# Side-chain replacements in a minibinder against GreA

The target is transcription elongation factor GreA from Bacteria candidate phyla.

Target sequence: MAVHNSKILLTKEGVAKLAKELKKREGEIRTKLQETLNQMRSQGDLRENDGYSIAIEDFQNNEEKISEIKDKLEKAEVVVKRKSTKVEVGSKVTIECEGGQLKTFDIVGDSEANPLESKVSYKSPIGGSLLEKKKGNKVTIETPSGKMTCKIVEIQ

Starting binder sequence: SSYREILKDLLQQVQEMLREATRRFRQKIRKLRRKRGQMSRKKFRRKARRRRREFRAEEAELEYQMREFRRQIAA

Here is the predicted structure of the unmutated complex.
Amino acid sequence: MAVHNSKILLTKEGVAKLAKELKKREGEIRTKLQETLNQMRSQGDLRENDGYSIAIEDFQNNEEKISEIKDKLEKAEVVVKRKSTKVEVGSKVTIECEGGQLKTFDIVGDSEANPLESKVSYKSPIGGSLLEKKKGNKVTIETPSGKMTCKIVEIQ
Amino acid sequence: SSYREILKDLLQQVQEMLREATRRFRQKIRKLRRKRGQMSRKKFRRKARRRRREFRAEEAELEYQMREFRRQIAA
């Protein structure tokens, strides 16, 4: 489904990663794909089942990915990490739940999410319940077993 | 424990990410099938294989995360 013209929140690191990929795809990757196209064209067989058809598809796929990255960067609202009293995209948040155990999460954009590395999207249940909260606030997180109440003990 | 419940929630989030990835893959294949008459059978198979390869890469990463969460929950 196409993303409507709404802002997408990304960390500074997330934007840098997209920009690096864009530079690579517009530079060395595009150049290599153009060279492959020229090579196949000079060999002169344009039938659908030959290397020329594949080379065209690879070039077009790269151009499509370039367009997708540019669209994301255009819609991106970059959150610059700063010292803050409330949870924002880019915050590192430590919560304490029943039992006194602590867990720390990085609040990130959707495309940056990696739950195993404790990077949760601001749109996820955990990330969303933490967003805009302050140290000492109690938050309710929906788990598979129901709702869990935790307290924010640190925001970095 | 609350720590174990957090791990179960993260596991469920990865499972949902996998379901969403599967849904997106199936949609891409349906769109490709609607265009089958506009391309050779070989070209259709190549395009389908590309979409499947991309999905399998995402699937493998998410399945790895699920295995890791299950290991941590069992400990």
């Amino acid at each position: 489904m196409a993303v409507h013209n709404s802002k997408i929140l990304l960390t500074k690191e997330g934007v840098a990663k997209l920009a690096k990929e864009l530079k690579k795809r517009e530079g060395e990757i595009r150049t290599k794909l153009q060279e492959t196209l020229n090579q196949m064209r000079s060999q002169g067989d344009l039938r659908e089942n030959d290397g020329y058809s594949i080379a065209i598809e690879d070039f077009q796929n790269n151009e499509e990915k370039i367009s997708e990255i540019k669209d994301k960067l255009e819609k991106a609202e970059v959150v610059v990490k700063r010292k803050s009293t409330k949870v924002e995209v880019g915050s590192k948040v430590t919560i304490e739940c029943e039992g006194g155990q602590l867990k720390t999460f990085d609040i990130v954009g959707d495309s940056e999410a990696n739950p195993l590395e404790s990077k949760v999207s601001y749109k996820s249940p955990i990330g969303g319940s933490l967003l805009e909260k302050k140290k000492g606030n109690k938050v309710t997180i929906e788990t598979p077993s129901g709702k869990m109440t935790c307290k924010i003990v640190e925001i970095q | 424990s609350s720590y174990r419940e957090i791990l179960k929630d993260l596991l469920q989030q990865v499972q949902e990410m996998l379901r969403e990835a599967t849904r997106r893959f199936r949609q891409k294949i349906r769109k490709l099938r609607r265009k089958r008459g506009q391309m050779s059978r070989k070209k259709f198979r190549r395009k389908a294989r590309r979409r499947r390869r991309e999905f399998r890469a995402e699937e493998a990463e998410l399945e790895y995360q699920m295995r890791e969460f299950r290991r941590q929950i069992a400990a």

All structures and outcomes described here are computed predictions, not experimental measurements.

Trial 1. When F69Y is applied to the starting design, which serves as the first reference, binding is predicted to weaken. F69, in the binder's second helix, rests against P115 and L116 in a target loop. The tyrosine variant cannot be placed reliably on the target. Tyrosine adds only a hydroxyl, which may be hard to accommodate against these nonpolar side chains. F69 is retained.

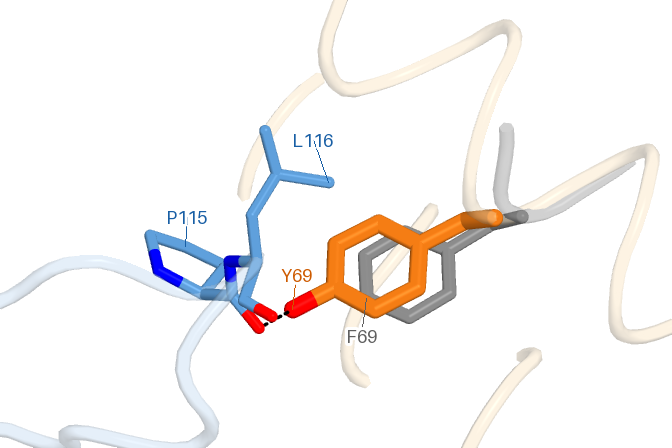
F69Y beside target P115 and L116, with the old side chain in gray, the new one in orange and target residues in blue. Only one of the repeated predictions is pictured each time, with dashes for its possible hydrogen bonds; the text counts only contacts that most of the models share.

Trial 2. Per the model, E68R probably impairs recognition of the target. Binder E68, also in the second helix, lies against target L116, presumably through the carbon portion of its side chain. Arginine is longer and reverses the charge, and the variant's binding mode is uncertain. The contact with an uncharged leucine does not itself explain the loss, and E68 stays.

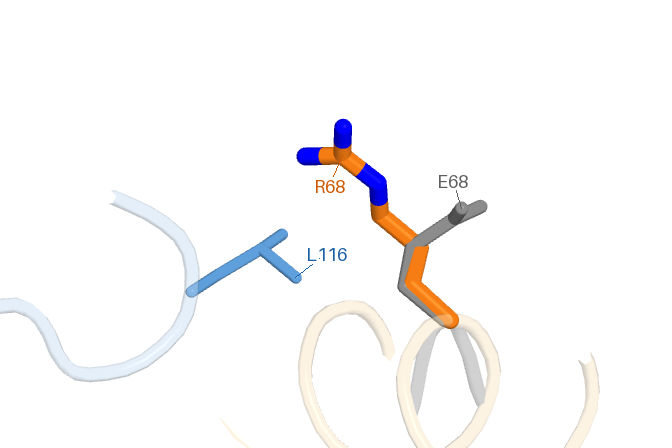
E68R near target L116, with the variant laid onto the earlier design's pose.

Trial 3. The prediction for E68W is reduced affinity. Tryptophan could in principle offer target L116 more nonpolar surface than glutamate does, but no dependable arrangement of the complex emerges. Both replacements at position 68 add bulk and remove the negative charge, so either change could be responsible. The reference is unchanged.

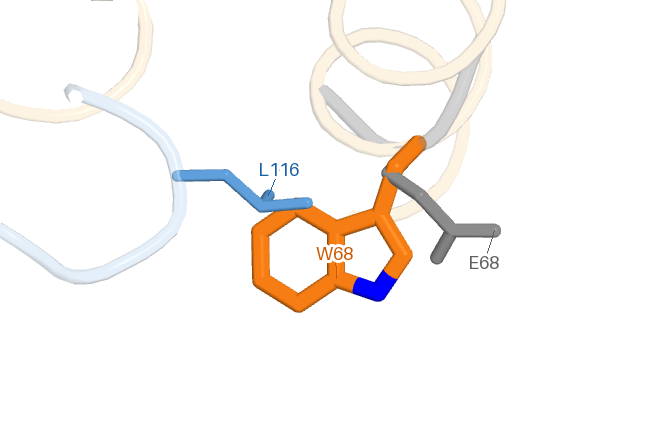
E68W superimposed on the earlier design's pose, next to target L116.

Trial 4. In the calculation, S2A appears to boost binding. S2, at the start of the binder's first helix, touches C97 and E98 on a target strand and hydrogen-bonds to the E98 backbone. Alanine keeps only the C97 contact, while binder R46 gains packing against target E57. The hydrogen bond seems dispensable, and a small nonpolar group may suit the cysteine better. S2A is carried into the reference.

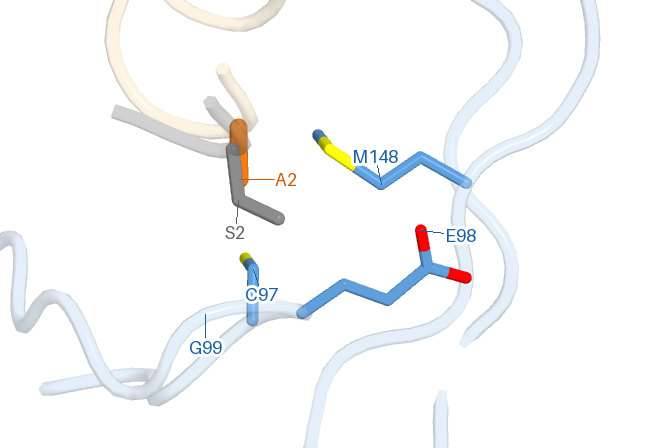
S2A with target C97, E98, G99 and M148.

Trial 5. With A2Y in place, binding is expected to weaken sharply. The methyl group that sits against target C97 gives way to a large aromatic ring, and the model no longer settles on a position for the binder. Since both serine and alanine are accommodated, limited room at this end of the helix is a likely cause. A2 is kept.

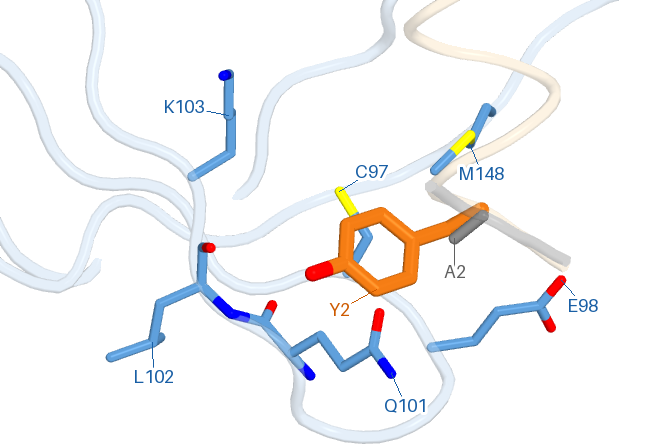
A2Y with target C97, E98, Q101, L102, K103 and M148.

Trial 6. According to the model, F69L probably enhances recognition of the target. Phenylalanine touches both target P115 and L116, whereas leucine touches only L116. Binder Q65 also loses its hydrogen bond to target N114. These losses do not account for the gain, although a smaller, branched side chain may fit the loop more comfortably while remaining nonpolar. F69L joins S2A in the reference.

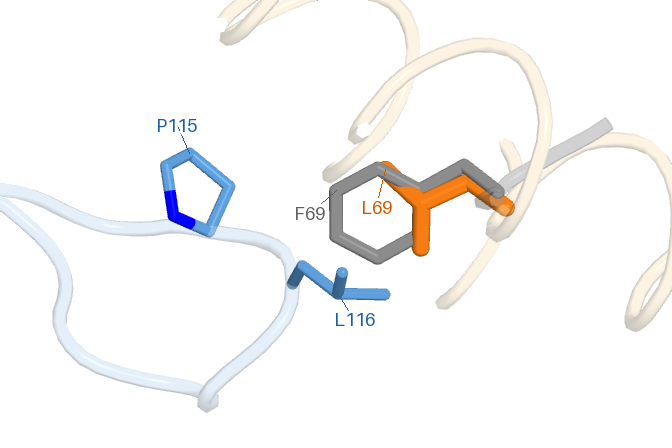
F69L beside target P115 and L116.

Trial 7. L69R is predicted to be strongly affinity-reducing. It exchanges the leucine that meets target L116 for a long, charged side chain, and the resulting complex is poorly defined. Shielding a charge from water against a hydrocarbon surface is costly. Together with the tyrosine result, this suggests that the site disfavors polar groups. L69 remains.

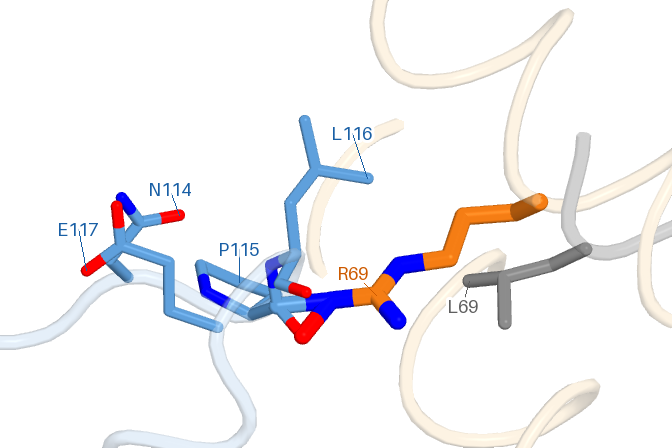
L69R with the target loop residues N114, P115, L116 and E117.

Trial 8. Computationally, K8Y appears to be neutral. In the reference, K8 on the binder's first helix leans on P144 in a second target loop, and tyrosine makes the same contact. Aromatic rings often stack favorably on proline, but here the ring seems to offer no more than the carbon chain of lysine. The replacement is not adopted.

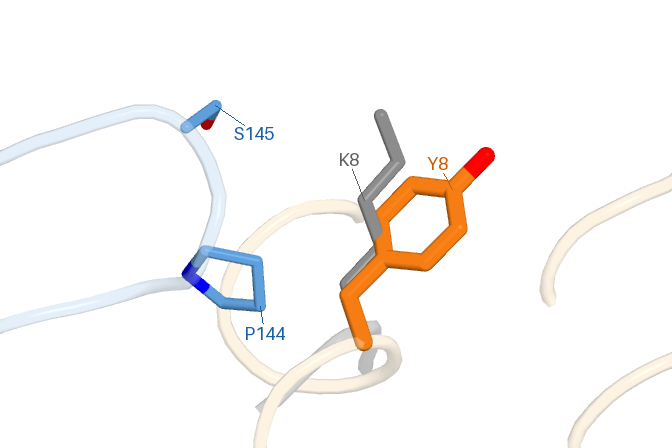
K8Y near target P144 and S145.

Trial 9. When Q65M is introduced, the modelled interaction weakens greatly. Q65, in the binder's second helix, both lies against target L116 and hydrogen-bonds to its backbone. Methionine is similar in size but lacks the amide, and the variant has no well-defined placement. The backbone hydrogen bond therefore probably helps to fix the helix against this loop in a way that nonpolar contact alone cannot. Q65 is retained.

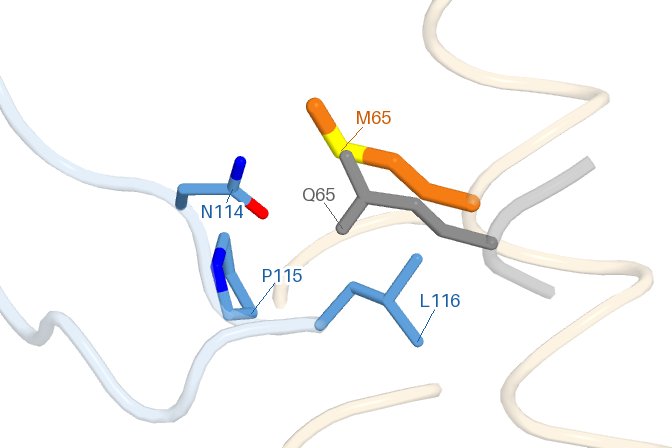
Q65M with target N114, P115 and L116.

Trial 10. Per the model, E5D probably leaves recognition of the target intact. In the reference, E5 of the binder's first helix hydrogen-bonds to target T143 and S145 and touches T143 and M148. The shorter aspartate keeps only the bond to S145, and binder K8 loses contact with target P144. Elsewhere, binder Q13 meets target P115, binder R46 hydrogen-bonds to target S53, and binder K47 meets target E57. The gains may offset the losses, and the reference keeps E5.

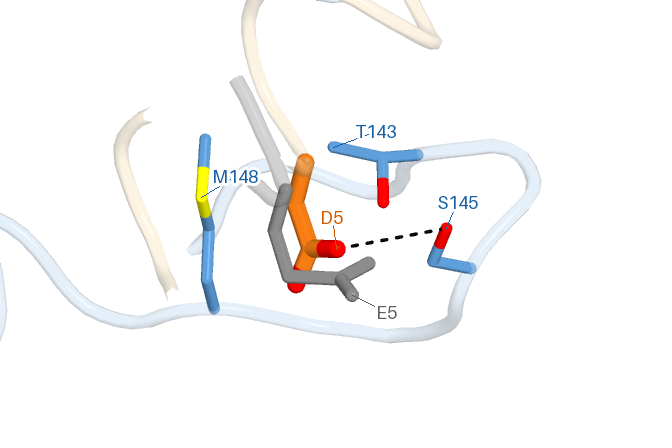
E5D with target T143, S145 and M148.

Trial 11. The computed effect of R33E is affinity-neutral. Position 33 lies in the binder's first helix, and neither arginine nor glutamate makes a lasting contact with the target from there. Its distance from the binding surface plausibly explains why even a charge reversal is tolerated. R33 stays.

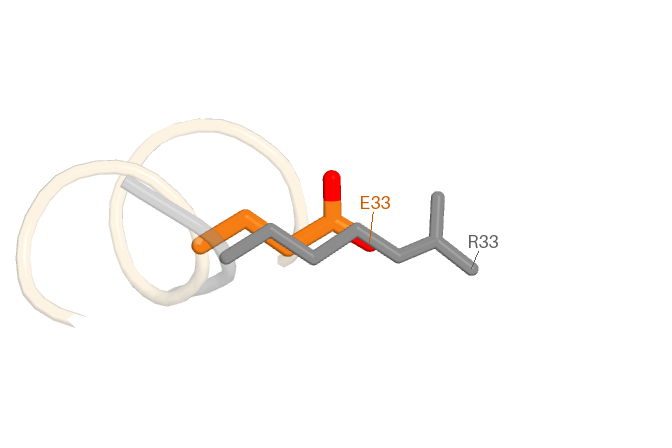
R33E, with no target residue close enough to be drawn.

Trial 12. R50G appears to make little difference to predicted binding. R50, in the binder's second helix, forms a salt bridge with D58 and touches N61, both on a target helix. Glycine makes no stable contact, and the salt bridge from binder R46 to target E57 also disappears. These ion pairs seem to contribute little, perhaps because water competes for the charged groups. With no gain, R50 is retained.

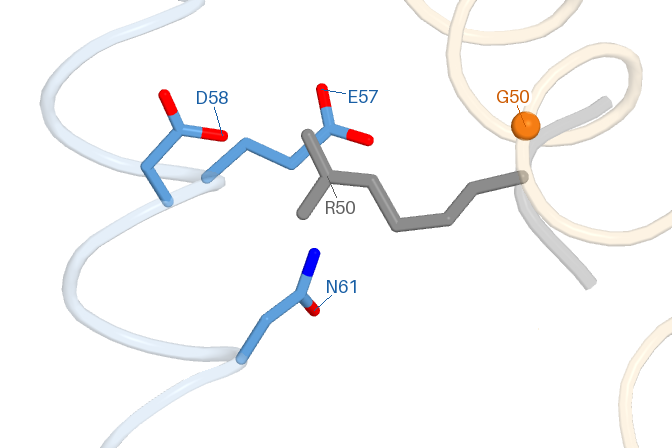
R50G opposite target E57, D58 and N61.

Trial 13. Once L69A is applied, binding should weaken markedly, by the model's estimate. Alanine is nonpolar but probably too short to reach target L116 as leucine does, and the binder's placement becomes unreliable. Across the variants at position 69, the site appears to need substantial hydrophobic bulk without a polar tip, which leucine and phenylalanine both provide. L69 is kept.

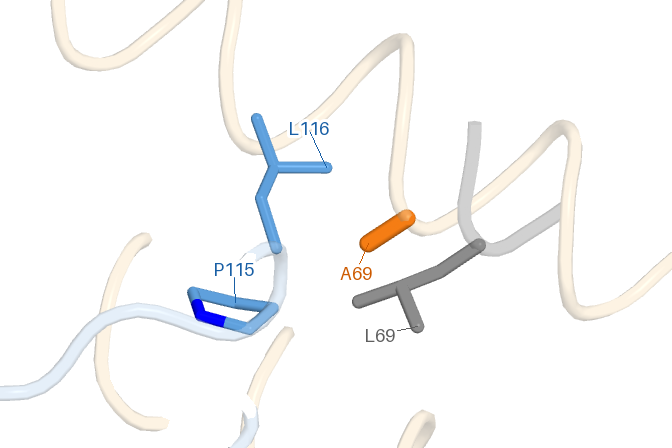
L69A beside target P115 and L116.

Trial 14. The model indicates that D9A probably enhances recognition of the target by a large margin. D9, in the binder's first helix, lies against target I126, with no salt bridge or hydrogen bond to the target. Alanine instead contacts target T143, and binder A2 gains a contact with target Q101. Removing an unpaired charge from beside a hydrophobic residue likely lowers the cost of displacing water, and alanine also favors helix formation more than aspartate does. D9A is added to the reference.

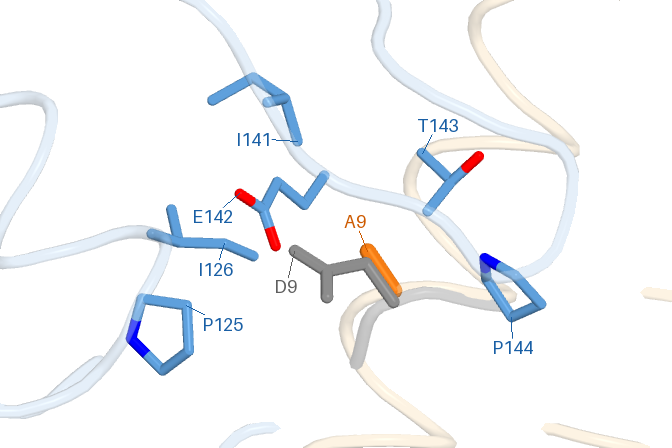
D9A with target P125, I126, I141, E142, T143 and P144.

Trial 15. Q13S is predicted to be affinity-neutral. Q13, a turn further along the binder's first helix, only grazes target P115, V120, S124 and I126. Serine settles against P115, and binder A9 picks up a contact with I126. The smaller side chain may permit a minor local adjustment, but it brings no clear advantage, so Q13 stays.

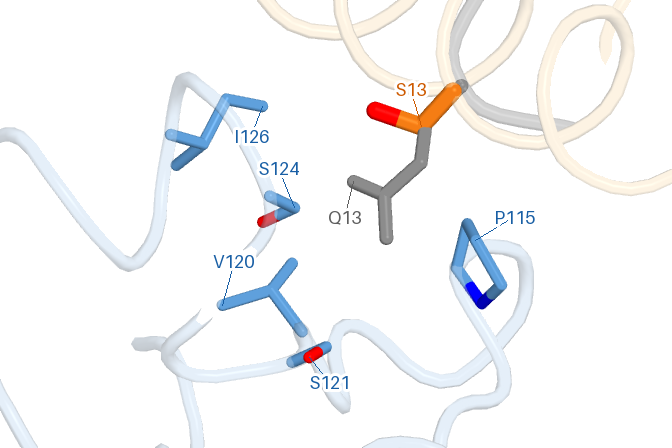
Q13S with target P115, V120, S121, S124 and I126.

Trial 16. In the prediction, K8F appears to leave binding about the same. Phenylalanine rests on target P144 just as the binder's lysine does. Tyrosine behaved likewise in trial 8, which suggests that this contact is largely indifferent to the choice between a charged chain and an aromatic ring. K8 remains.

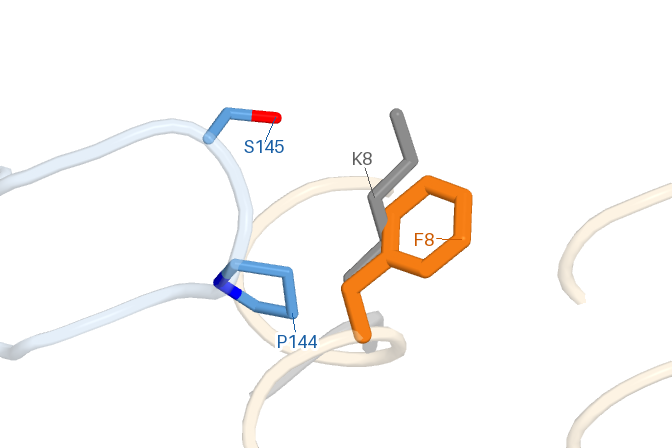
K8F near target P144 and S145.

The best design overall is the reference established in trial 14, S2A+D9A+F69L. It is predicted to bind far better than the starting design, and its interface is modelled with confidence.

Final binder sequence: SAYREILKALLQQVQEMLREATRRFRQKIRKLRRKRGQMSRKKFRRKARRRRREFRAEEAELEYQMRELRRQIAA

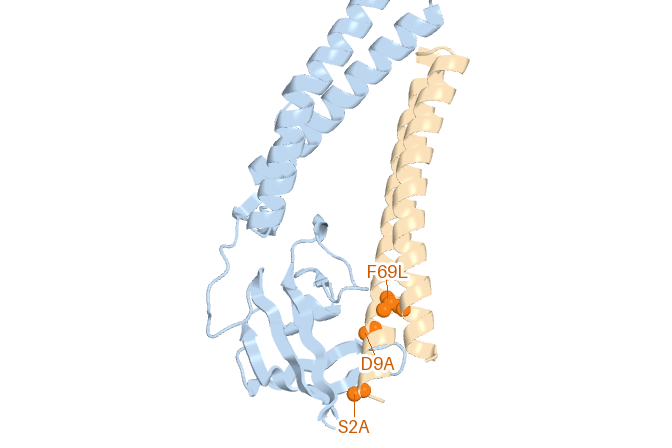
The final complex, with the target in pale blue, the binder in pale orange and the side chains that differ from the start as orange spheres.

The predictions favor a binder that holds the target's P115–L116 loop between its two helices. From the first helix, L10, V14 and M17 contact target P115, while I6 and L10 cover target F105; these nonpolar positions were not varied. From the second helix, Y64, Q65, E68 and L69 surround target L116. Position 69 does best with leucine, accepts phenylalanine, and fares worse with tyrosine and much worse with arginine or alanine. Position 65 appears to need a side chain that can hydrogen-bond to the L116 backbone, and position 68 prefers glutamate to arginine or tryptophan.

On the first helix, the predictions favor alanine at position 2, near target C97 and Q101, and at position 9, near target I126 and T143. A bulky ring at position 2 and a carboxylate at position 9 are best avoided. Binder positions 5, 8, 13 and 33 tolerate the replacements tried. The final model also has salt bridges from binder K42, R46, R50, R51 and E54 to the target's helical region, but those of R46 and R50 can be lost at little predicted cost. Overall, the models favor well-fitted nonpolar contacts and a retained backbone hydrogen bond, with unpaired charges kept off the target's hydrophobic surface.